Interviewer: A phenylalanine sits in a loop of our target, a hydrogenase maturation protease, beside a helix bearing glutamates and leucines.

The target sequence is: MEEPPDERAKLLVIGVGNRHGGDDALGLAAVEGLRGRTPKHVTLAEHSADGARLMECWQGADAVILIDAASSGAQPGTIRRFDASTAALPSRVVRHSTHAFGAAEAIELARALNRLPSRIIVYGVEGRCFEAGFELSREAQSAIPAVIERVLDDIRMLRGVPNVTRGRGE

The starting 65-residue minibinder is: MKSEEEEMKEFFEFLRELAEKNPERAEEYRRFEEAYEEFSRLFPSRESRREFREIVRDILEKELR

A model of the two together, with the target as the first chain:
């Protein structure tokens, strides 16, 4: 009935991490588990938490969901969901590397530059071990199905995210 | 070799110079000074602060083209 040309909001799901850093691969594994399970308007991406490239990746997206490992002292496998659209992330909600500008930093930089997507959700999943050469921990592996289902719920809830120019203040 | 304090001073001077040259965006550039200070409290790593300054400078220079 009203299926105009693909005018649905662009939604991007980004798995952030390092494939060879133990539980730091969690976001990448979650995105891999989403492959083939998302609607066509959803783009899946993998990134190393390089702040500038992360902002380039989400440029033009109406909504972004980030999935990243956390190292905050919570029990490994704990899933936290943050709506970063309206409030700054706690500084320990996502892991940052010893030398890299992390996802939390990128979000706050993007907010300051007025380049944050209108909807941005961050999933932080507590990891156990982040050393090179380690595989995903049991706790991280066990959390991935739950993270995936929560991301799929958000995708459904964000289907109607408007892409309209209502009252732009300019 | 420059200290971080000197690099930070140069970064703020860069933002203020842009504000002077682009009055219609001056409030935006002043906001970046405040954002840098808030960012520095949230993420106290010297490397994070340096990367903030470098990324912002790169983005703003590209916007001036």
């Amino acid at each position: 009935m009203e299926e105009p040309p693909d005018e649905r909001a662009k939604l991007l799901v980004i798995g952030v991490g390092n494939r060879h850093g133990g539980d730091d691969a969690l976001g990448l594994a979650a995105v891999e588990g989403l492959r083939g399970r998302t609607p066509k308007h959803v783009t899946l991406a993998e990134h190393s938490a390089d702040g500038a490239r992360l902002m380039e990746c989400w440029q033009g997206a109406d909504a972004v969901i980030l999935i990243d490992a956390a190292s905050s002292g919570a029990q490994p496998g704990t899933i936290r969901r943050f709506d970063a659209s309206t409030a700054a992330l706690p500084s320990r909600v996502v892991r940052h590397s010893t030398h890299a500008f992390g996802a939390a930093e990128a979000i706050e930089l993007a907010r300051a530059l007025n380049r944050l997507p209108s909807r941005i959700i961050v999933y932080g999943v507590e990891g156990r071990c982040f050393e090179a050469g380690f595989e995903l921990s049991r706790e991280a592996q066990s959390a991935i199905p739950a993270v995936i289902e929560r991301v799929l719920d958000d995708i459904r809830m964000l289907r109607g995210v408007p892409n309209v120019t209502r009252g732009r203040g300019e | 070799m420059k200290s971080e304090e000197e690099e930070m001073k140069e970064f703020f001077e860069f933002l203020r110079e842009l504000a002077e040259k682009n009055p219609e965006r001056a409030e935006e550039y002043r906001r970046f000074e405040e954002a840098y200070e808030e960012f520095s409290r949230l993420f106290p790593s010297r490397e994070s602060r340096r990367e903030f300054r470098e990324i912002v400078r790169d983005i703003l220079e590209k916007e001036l083209r």

How do they meet?

Designer: That residue, target Phe101, touches binder Phe39, Glu51 and Ile55. The binder's second and third helices, with Phe43 in the loop between them, lie against the target helix. Every structure and binding change here is computed from a model of the interface rather than measured.

Interviewer: How does a binder candidate with p.Phe43Leu and p.Ile59Arg compare with the start?

Designer: It is predicted to do far worse. Binder Phe43 originally rests against target Ser91, Ala104, Glu105 and Glu108, while binder Ile59 grazes target Arg115. A smaller side chain at 43 or repulsion between arginines might hurt, but the candidate cannot be placed reliably.

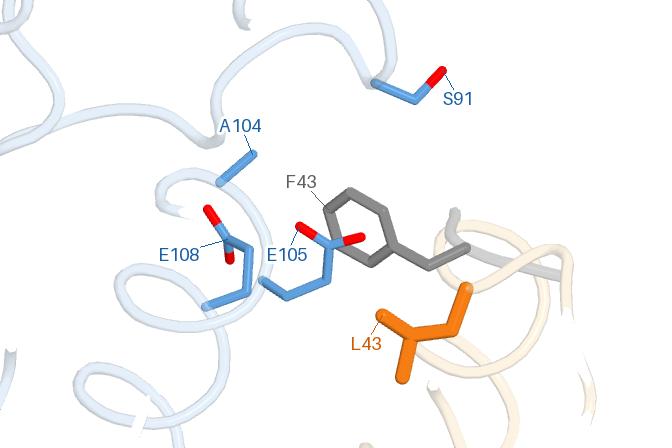
The swap p.Phe43Leu is overlaid on the earlier pose near target Ser91, Ala104, Glu105 and Glu108, with the old side chain gray, the new orange and target residues blue. Each close-up shows one of several predicted models, with close polar atoms joined by dashes; a bond that most other predictions lack is treated as absent in the text.

Interviewer: Do p.Glu28Leu and p.Phe39Tyr cost affinity against the incumbent, our best design so far?

Designer: Yes, predicted affinity falls. Binder Glu28 has no lasting contact, whereas Phe39 touches target Phe101 and Glu105. The added hydroxyl may fit poorly there, though the new arrangement is uncertain.

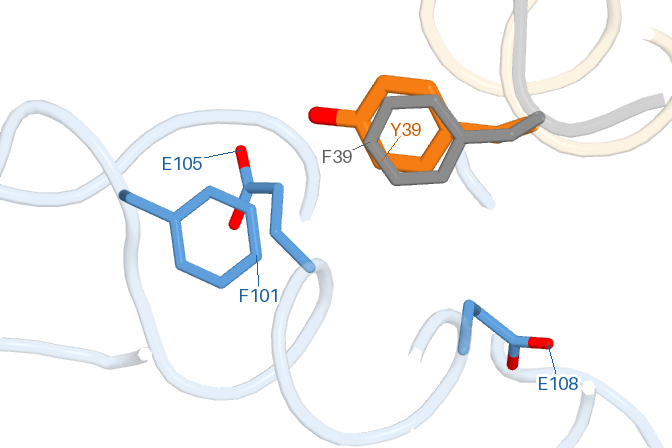
Here p.Phe39Tyr appears with target Phe101, Glu105 and Glu108.

Interviewer: Would p.Phe32Met, p.Phe39Lys and p.Phe43Lys be a step backward?

Designer: Yes, modelled binding worsens greatly. Three interface rings go, including binder Phe32 against target Ala112 and Leu113. No dependable pose emerges, so lysines near the target's glutamates apparently cannot make up for the lost packing.

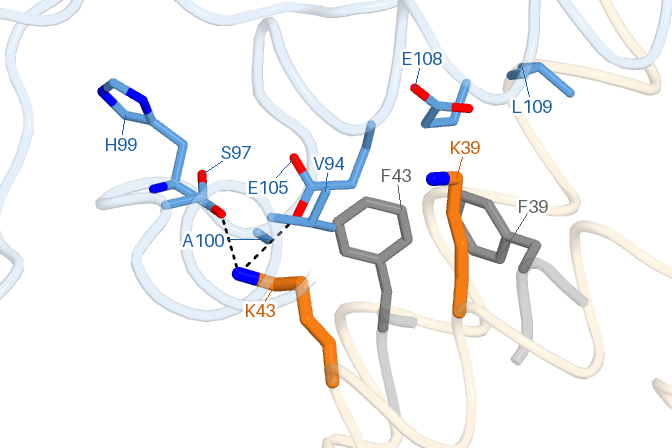
The swaps p.Phe43Lys and p.Phe39Lys appear near target Glu105, Glu108 and Leu109.

Interviewer: What is your best estimate for p.Phe32Ser, p.Phe39Leu and p.Ile55Met?

Designer: Much weaker binding, by this prediction. Two rings disappear, and flexible methionine replaces binder Ile55, which nestles against target Ala52, Phe101 and Leu109. Lost packing is plausible, but there is no trustworthy structure to check.

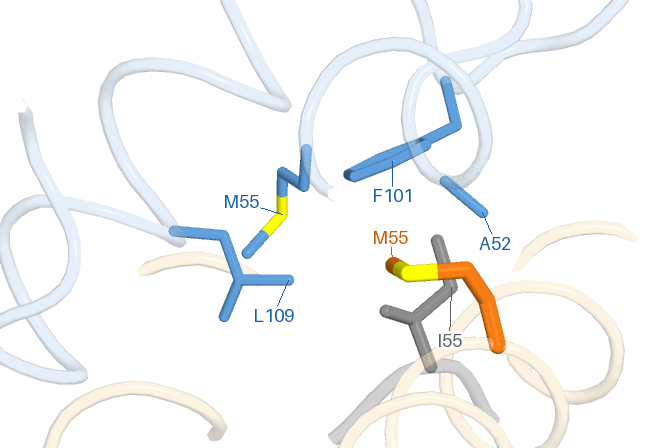
Here p.Ile55Met appears with target Ala52, Met55, Phe101 and Leu109.

Interviewer: Evaluate p.Glu51Met with p.Ile55Lys.

Designer: That candidate probably underperforms the incumbent, still the starting design. Binder position 51 keeps touching target Phe101, but Lys55 retains only target Leu109 of isoleucine's partners, which may explain the decline.

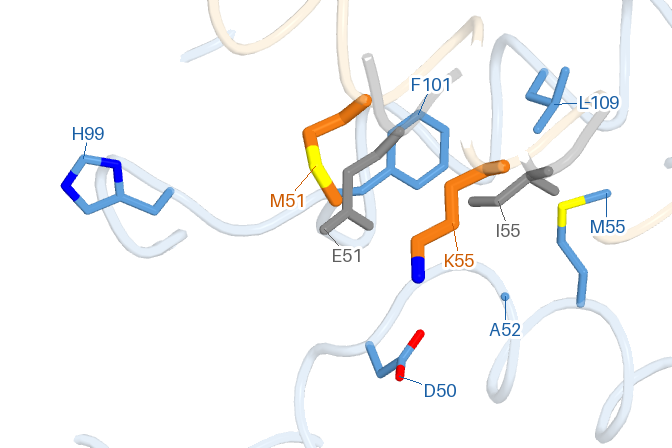
The swaps p.Ile55Lys and p.Glu51Met appear with target Ala52, Phe101 and Leu109.

Interviewer: Does the candidate with p.Leu42Lys and p.Glu51Ile lose affinity?

Designer: No, it gains predicted affinity, and both swaps carry forward. In the binder's second helix, Leu42 only brushes target Glu108, whereas Lys42 forms a salt bridge with it. Binder Ile51 offers target Phe101 a greasier partner than glutamate, and binder Ser48 gains a hydrogen bond to the backbone of target Ala100. Either swap could be responsible.

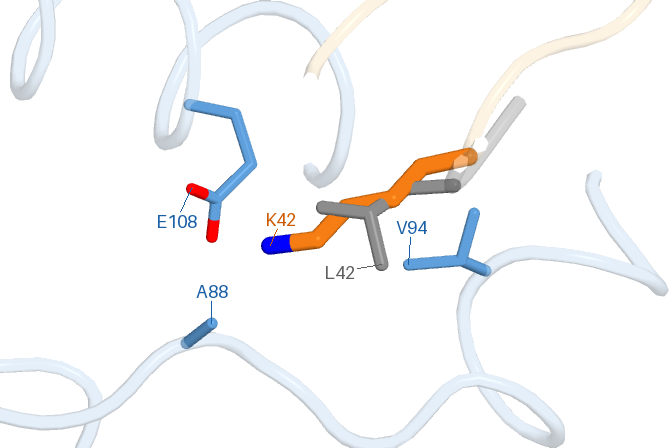
Here p.Leu42Lys appears with target Ala88, Val94 and Glu108.

Interviewer: Would p.Ala35Glu with p.Phe43Asn set the binder back?

Designer: Yes, a long way, in the model. Binder position 35 still touches target Ala112, but Asn43 holds none of the ring's contacts. The binder shifts, separating its Phe52 from target Ala112 and its Val56 from target Leu113.

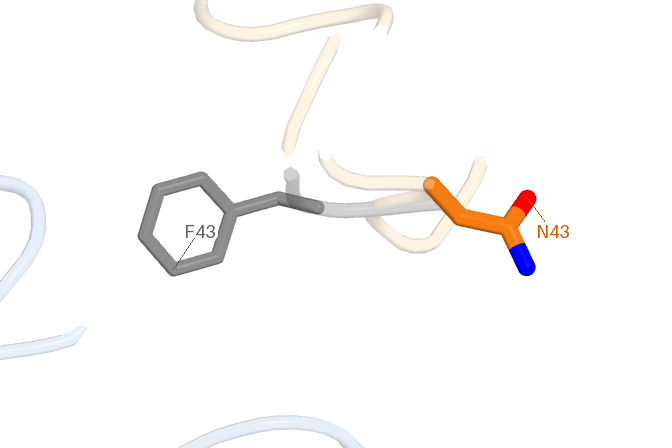
The swap p.Phe43Asn is shown with the old binder laid onto the new pose.

Interviewer: Do you expect p.Ala35Phe with p.Phe43Lys to strengthen, weaken or preserve binding?

Designer: Weaken it sharply, by this computation. Binder Ala35 lies against target Ala112, where a ring might crowd, and the Phe43 ring is gone again. Both explanations are tentative, since the pose is unresolved.

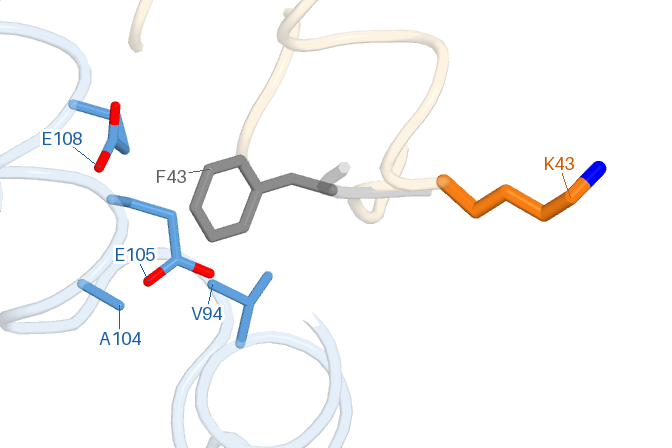
Here p.Phe43Lys is overlaid on the earlier pose near target Val94, Ala104, Glu105 and Glu108.

Interviewer: How do p.Phe43Asn and p.Ile59Trp compare with the incumbent?

Designer: They probably fall far short. Binder Asn43 hydrogen-bonds to target Glu105, and Trp59 touches target Arg115 as isoleucine does, while binder Phe52 loses target Ala112. A hydrogen bond seems a poor trade for broad aromatic packing.

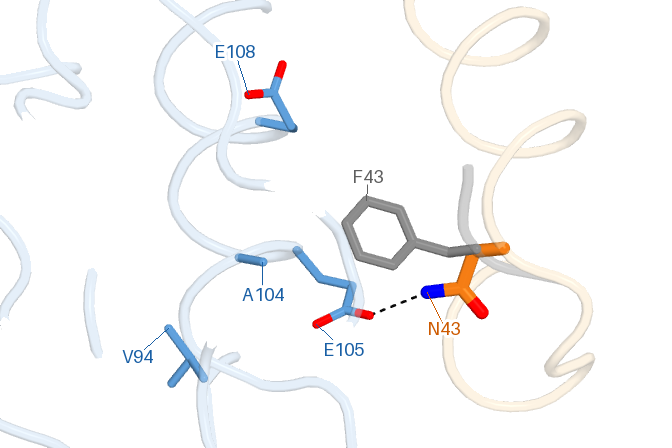
The swap p.Phe43Asn appears with target Val94, Ala104, Glu105 and Glu108.

Interviewer: Is affinity lost with p.Glu47His, p.Ile59His and p.Leu64Ile?

Designer: No, computed affinity rises, making this the incumbent. In the binder's third helix, position 59 moves from target Arg115 to Leu113, position 47 loosens against target Ala100, and position 64 makes no stable contact. Binder Ser48 gains a hydrogen bond to target Glu105, and binder Phe39 reaches target Glu108. The benefit may lie in these scattered adjustments.

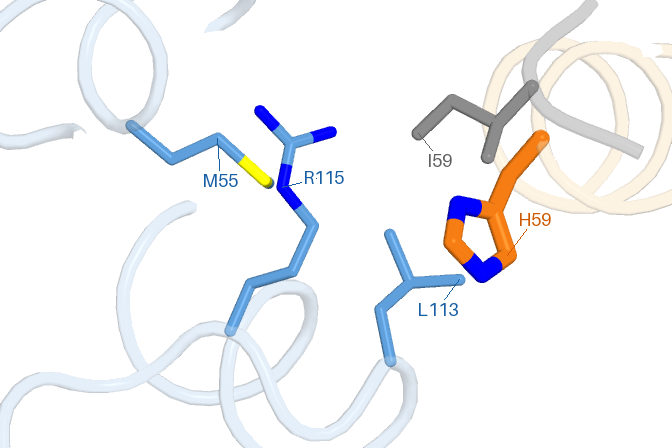
Here p.Ile59His appears with target Met55, Leu113 and Arg115.

Interviewer: Would p.Phe39Val with p.Val56Ala be a step backward?

Designer: Yes, predicted binding is far worse. Binder Val39 keeps target Glu108 but loses Phe101 and Glu105, while binder Ala56 no longer reaches target Leu113. The pose shifts and binder Phe43 loses contacts too, suggesting that the larger side chains help seat the binder.

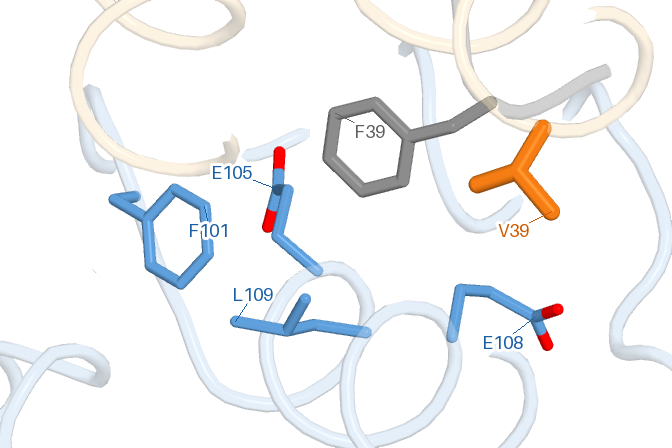
The swap p.Phe39Val appears with target Phe101, Glu105, Glu108 and Leu109.

Interviewer: What is your estimate for p.Ser48Ala with p.Ile55Glu?

Designer: Stronger binding, by this prediction, so both are kept. Binder Ala48 trades serine's hydrogen bond for packing against target Phe101. Binder Glu55 gives up target Ala52 but still touches Leu109 and forms a salt bridge with target Arg53. That positive neighbour could also explain the earlier trouble with lysine here, though neither swap is tested alone.

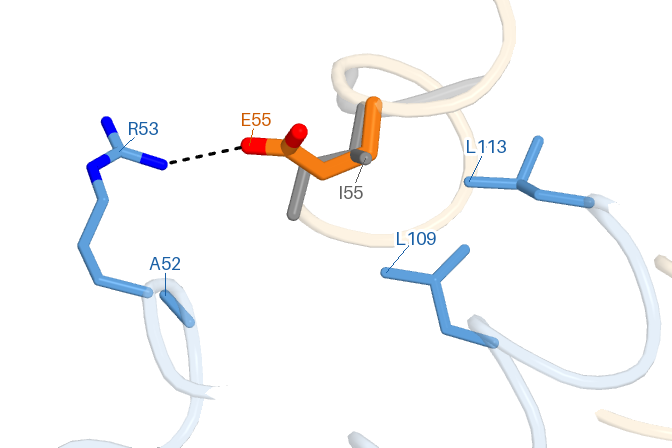
Here p.Ile55Glu appears with target Ala52, Arg53, Leu109 and Leu113.

Interviewer: Evaluate p.Phe32Leu, p.His47Ala and p.Leu60Val.

Designer: They probably match the incumbent, which stays. Binder position 32 switches from target Leu113 to Ala112, Ala47 only skims target Ala100, and binder position 60 remains uninvolved. New contacts, including binder His59 with target Arg115, may offset any loss.

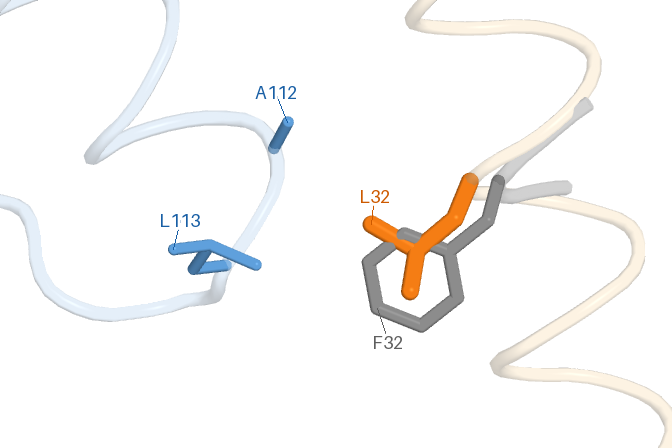
The swap p.Phe32Leu appears with target Ala112 and Leu113.

Interviewer: Do p.Phe32Leu, p.Phe43Tyr and p.Phe52Asn reduce affinity?

Designer: Yes, predicted affinity drops steeply. Leucine at binder position 32 is tolerated in the previous candidate, so suspicion falls on the hydroxyl at 43 and on replacing Phe52, which covers target Leu109 and Ala112, with polar asparagine. No reliable pose is available to distinguish them.

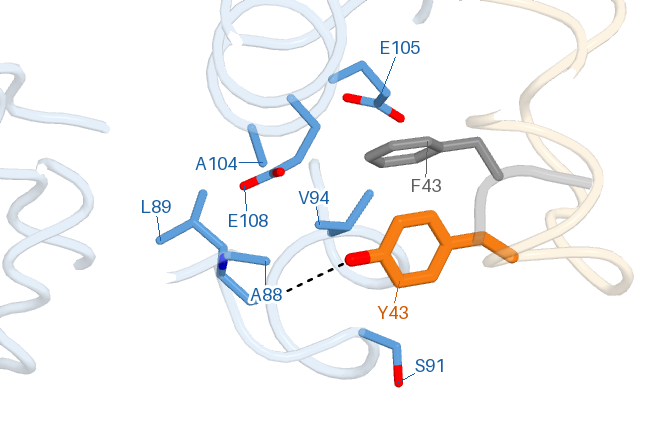
Here p.Phe43Tyr appears with target Val94, Ala104, Glu105 and Glu108.

Interviewer: Would p.Tyr36Glu, p.His47Ala and p.Asp58Arg set things back?

Designer: No, the prediction is more like standing still, and they are not adopted. Binder positions 36 and 58 start without stable contacts, and Ala47 again loosens against target Ala100. Binder Arg58 approaches the like charge of target Arg53, with no evident net cost.

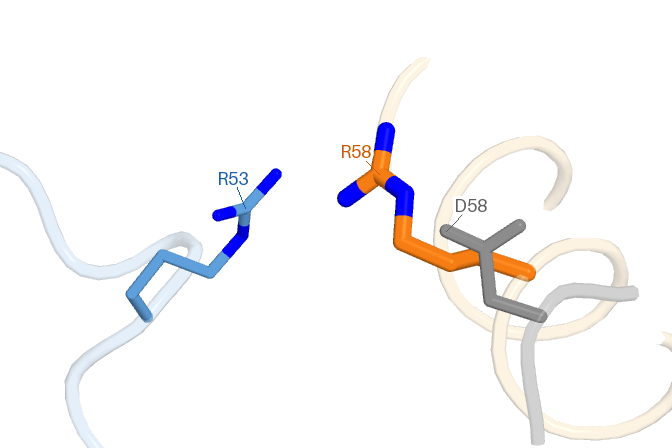
The swap p.Asp58Arg appears with target Arg53.

Interviewer: What do you expect from p.Asn22His with p.Arg25His?

Designer: Preserved binding, by this computation, so the incumbent stands. Both sit in a binder loop that does not engage the target before or after.

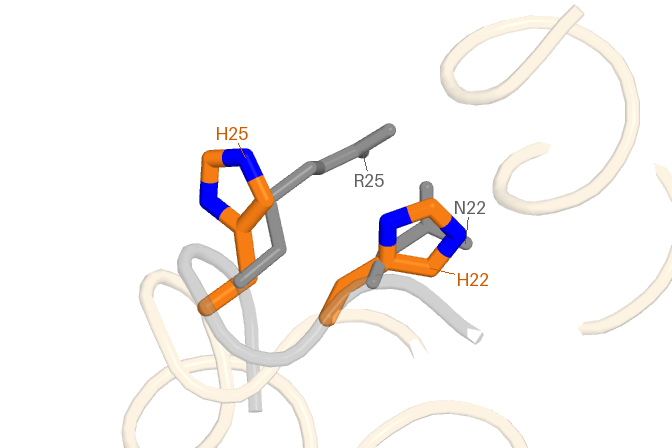
The swaps p.Asn22His and p.Arg25His are shown in close-up.

Interviewer: How do p.Glu20Arg and p.Glu37Lys compare?

Designer: They probably tie with the incumbent and are left out. These charge reversals, in the binder's first and second helices, neither make nor break a lasting target contact.

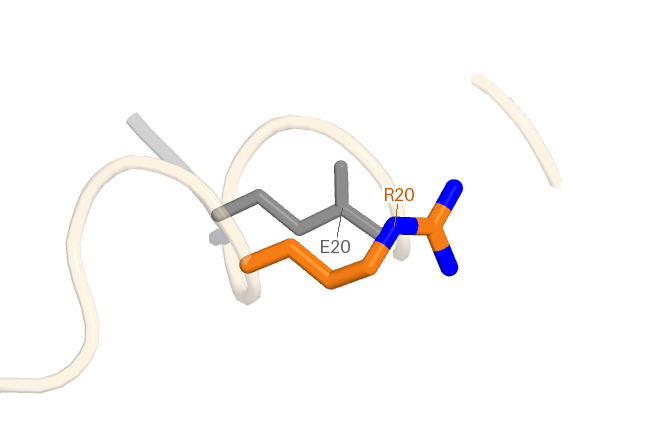
The swap p.Glu20Arg is shown in close-up.

Interviewer: Which design is best overall?

Designer: The one carrying p.Leu42Lys, p.Glu47His, p.Ser48Ala, p.Glu51Ile, p.Ile55Glu, p.Ile59His and p.Leu64Ile. It is predicted to bind far better than the start, with a confidently modelled interface.

Its sequence is: MKSEEEEMKEFFEFLRELAEKNPERAEEYRRFEEAYEEFSRKFPSRHARRIFREEVRDHLEKEIR

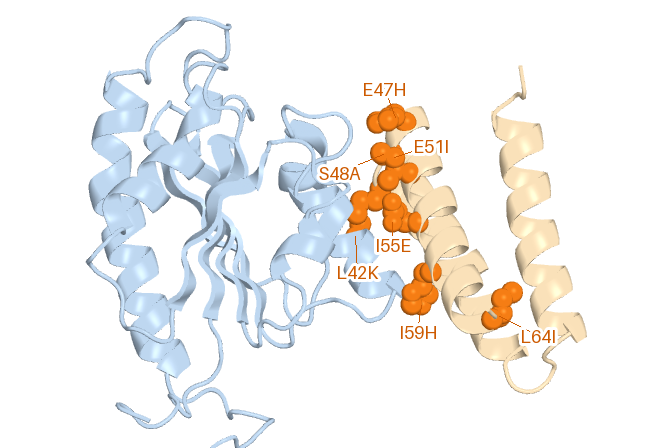
The final complex shows the target in pale blue, the binder in pale orange and side chains changed from the start as orange spheres.

Interviewer: What does this target want from a binder?

Designer: The predictions favor nonpolar bulk along the target helix: binder Phe39 and Phe43 against target Glu105 and Glu108, binder Phe52 over target Leu109 and Ala112, and binder Phe32 and Val56 on target Leu113. Leucine also seems acceptable at 32. For target Phe101, they favor nonpolar partners such as binder Ala48 and Ile51.

Around that core, they favor polar partners for the arginines: binder Glu55 pairs with target Arg53, and binder His59 hydrogen-bonds to target Arg115 in the final model. Binder Lys42 is retained, though its salt bridge is not among the final contacts.

They argue against lysine at 55, against shrinking the core side chains and especially against replacing binder Phe43. Every candidate that replaces it fares far worse, although each carries other swaps too.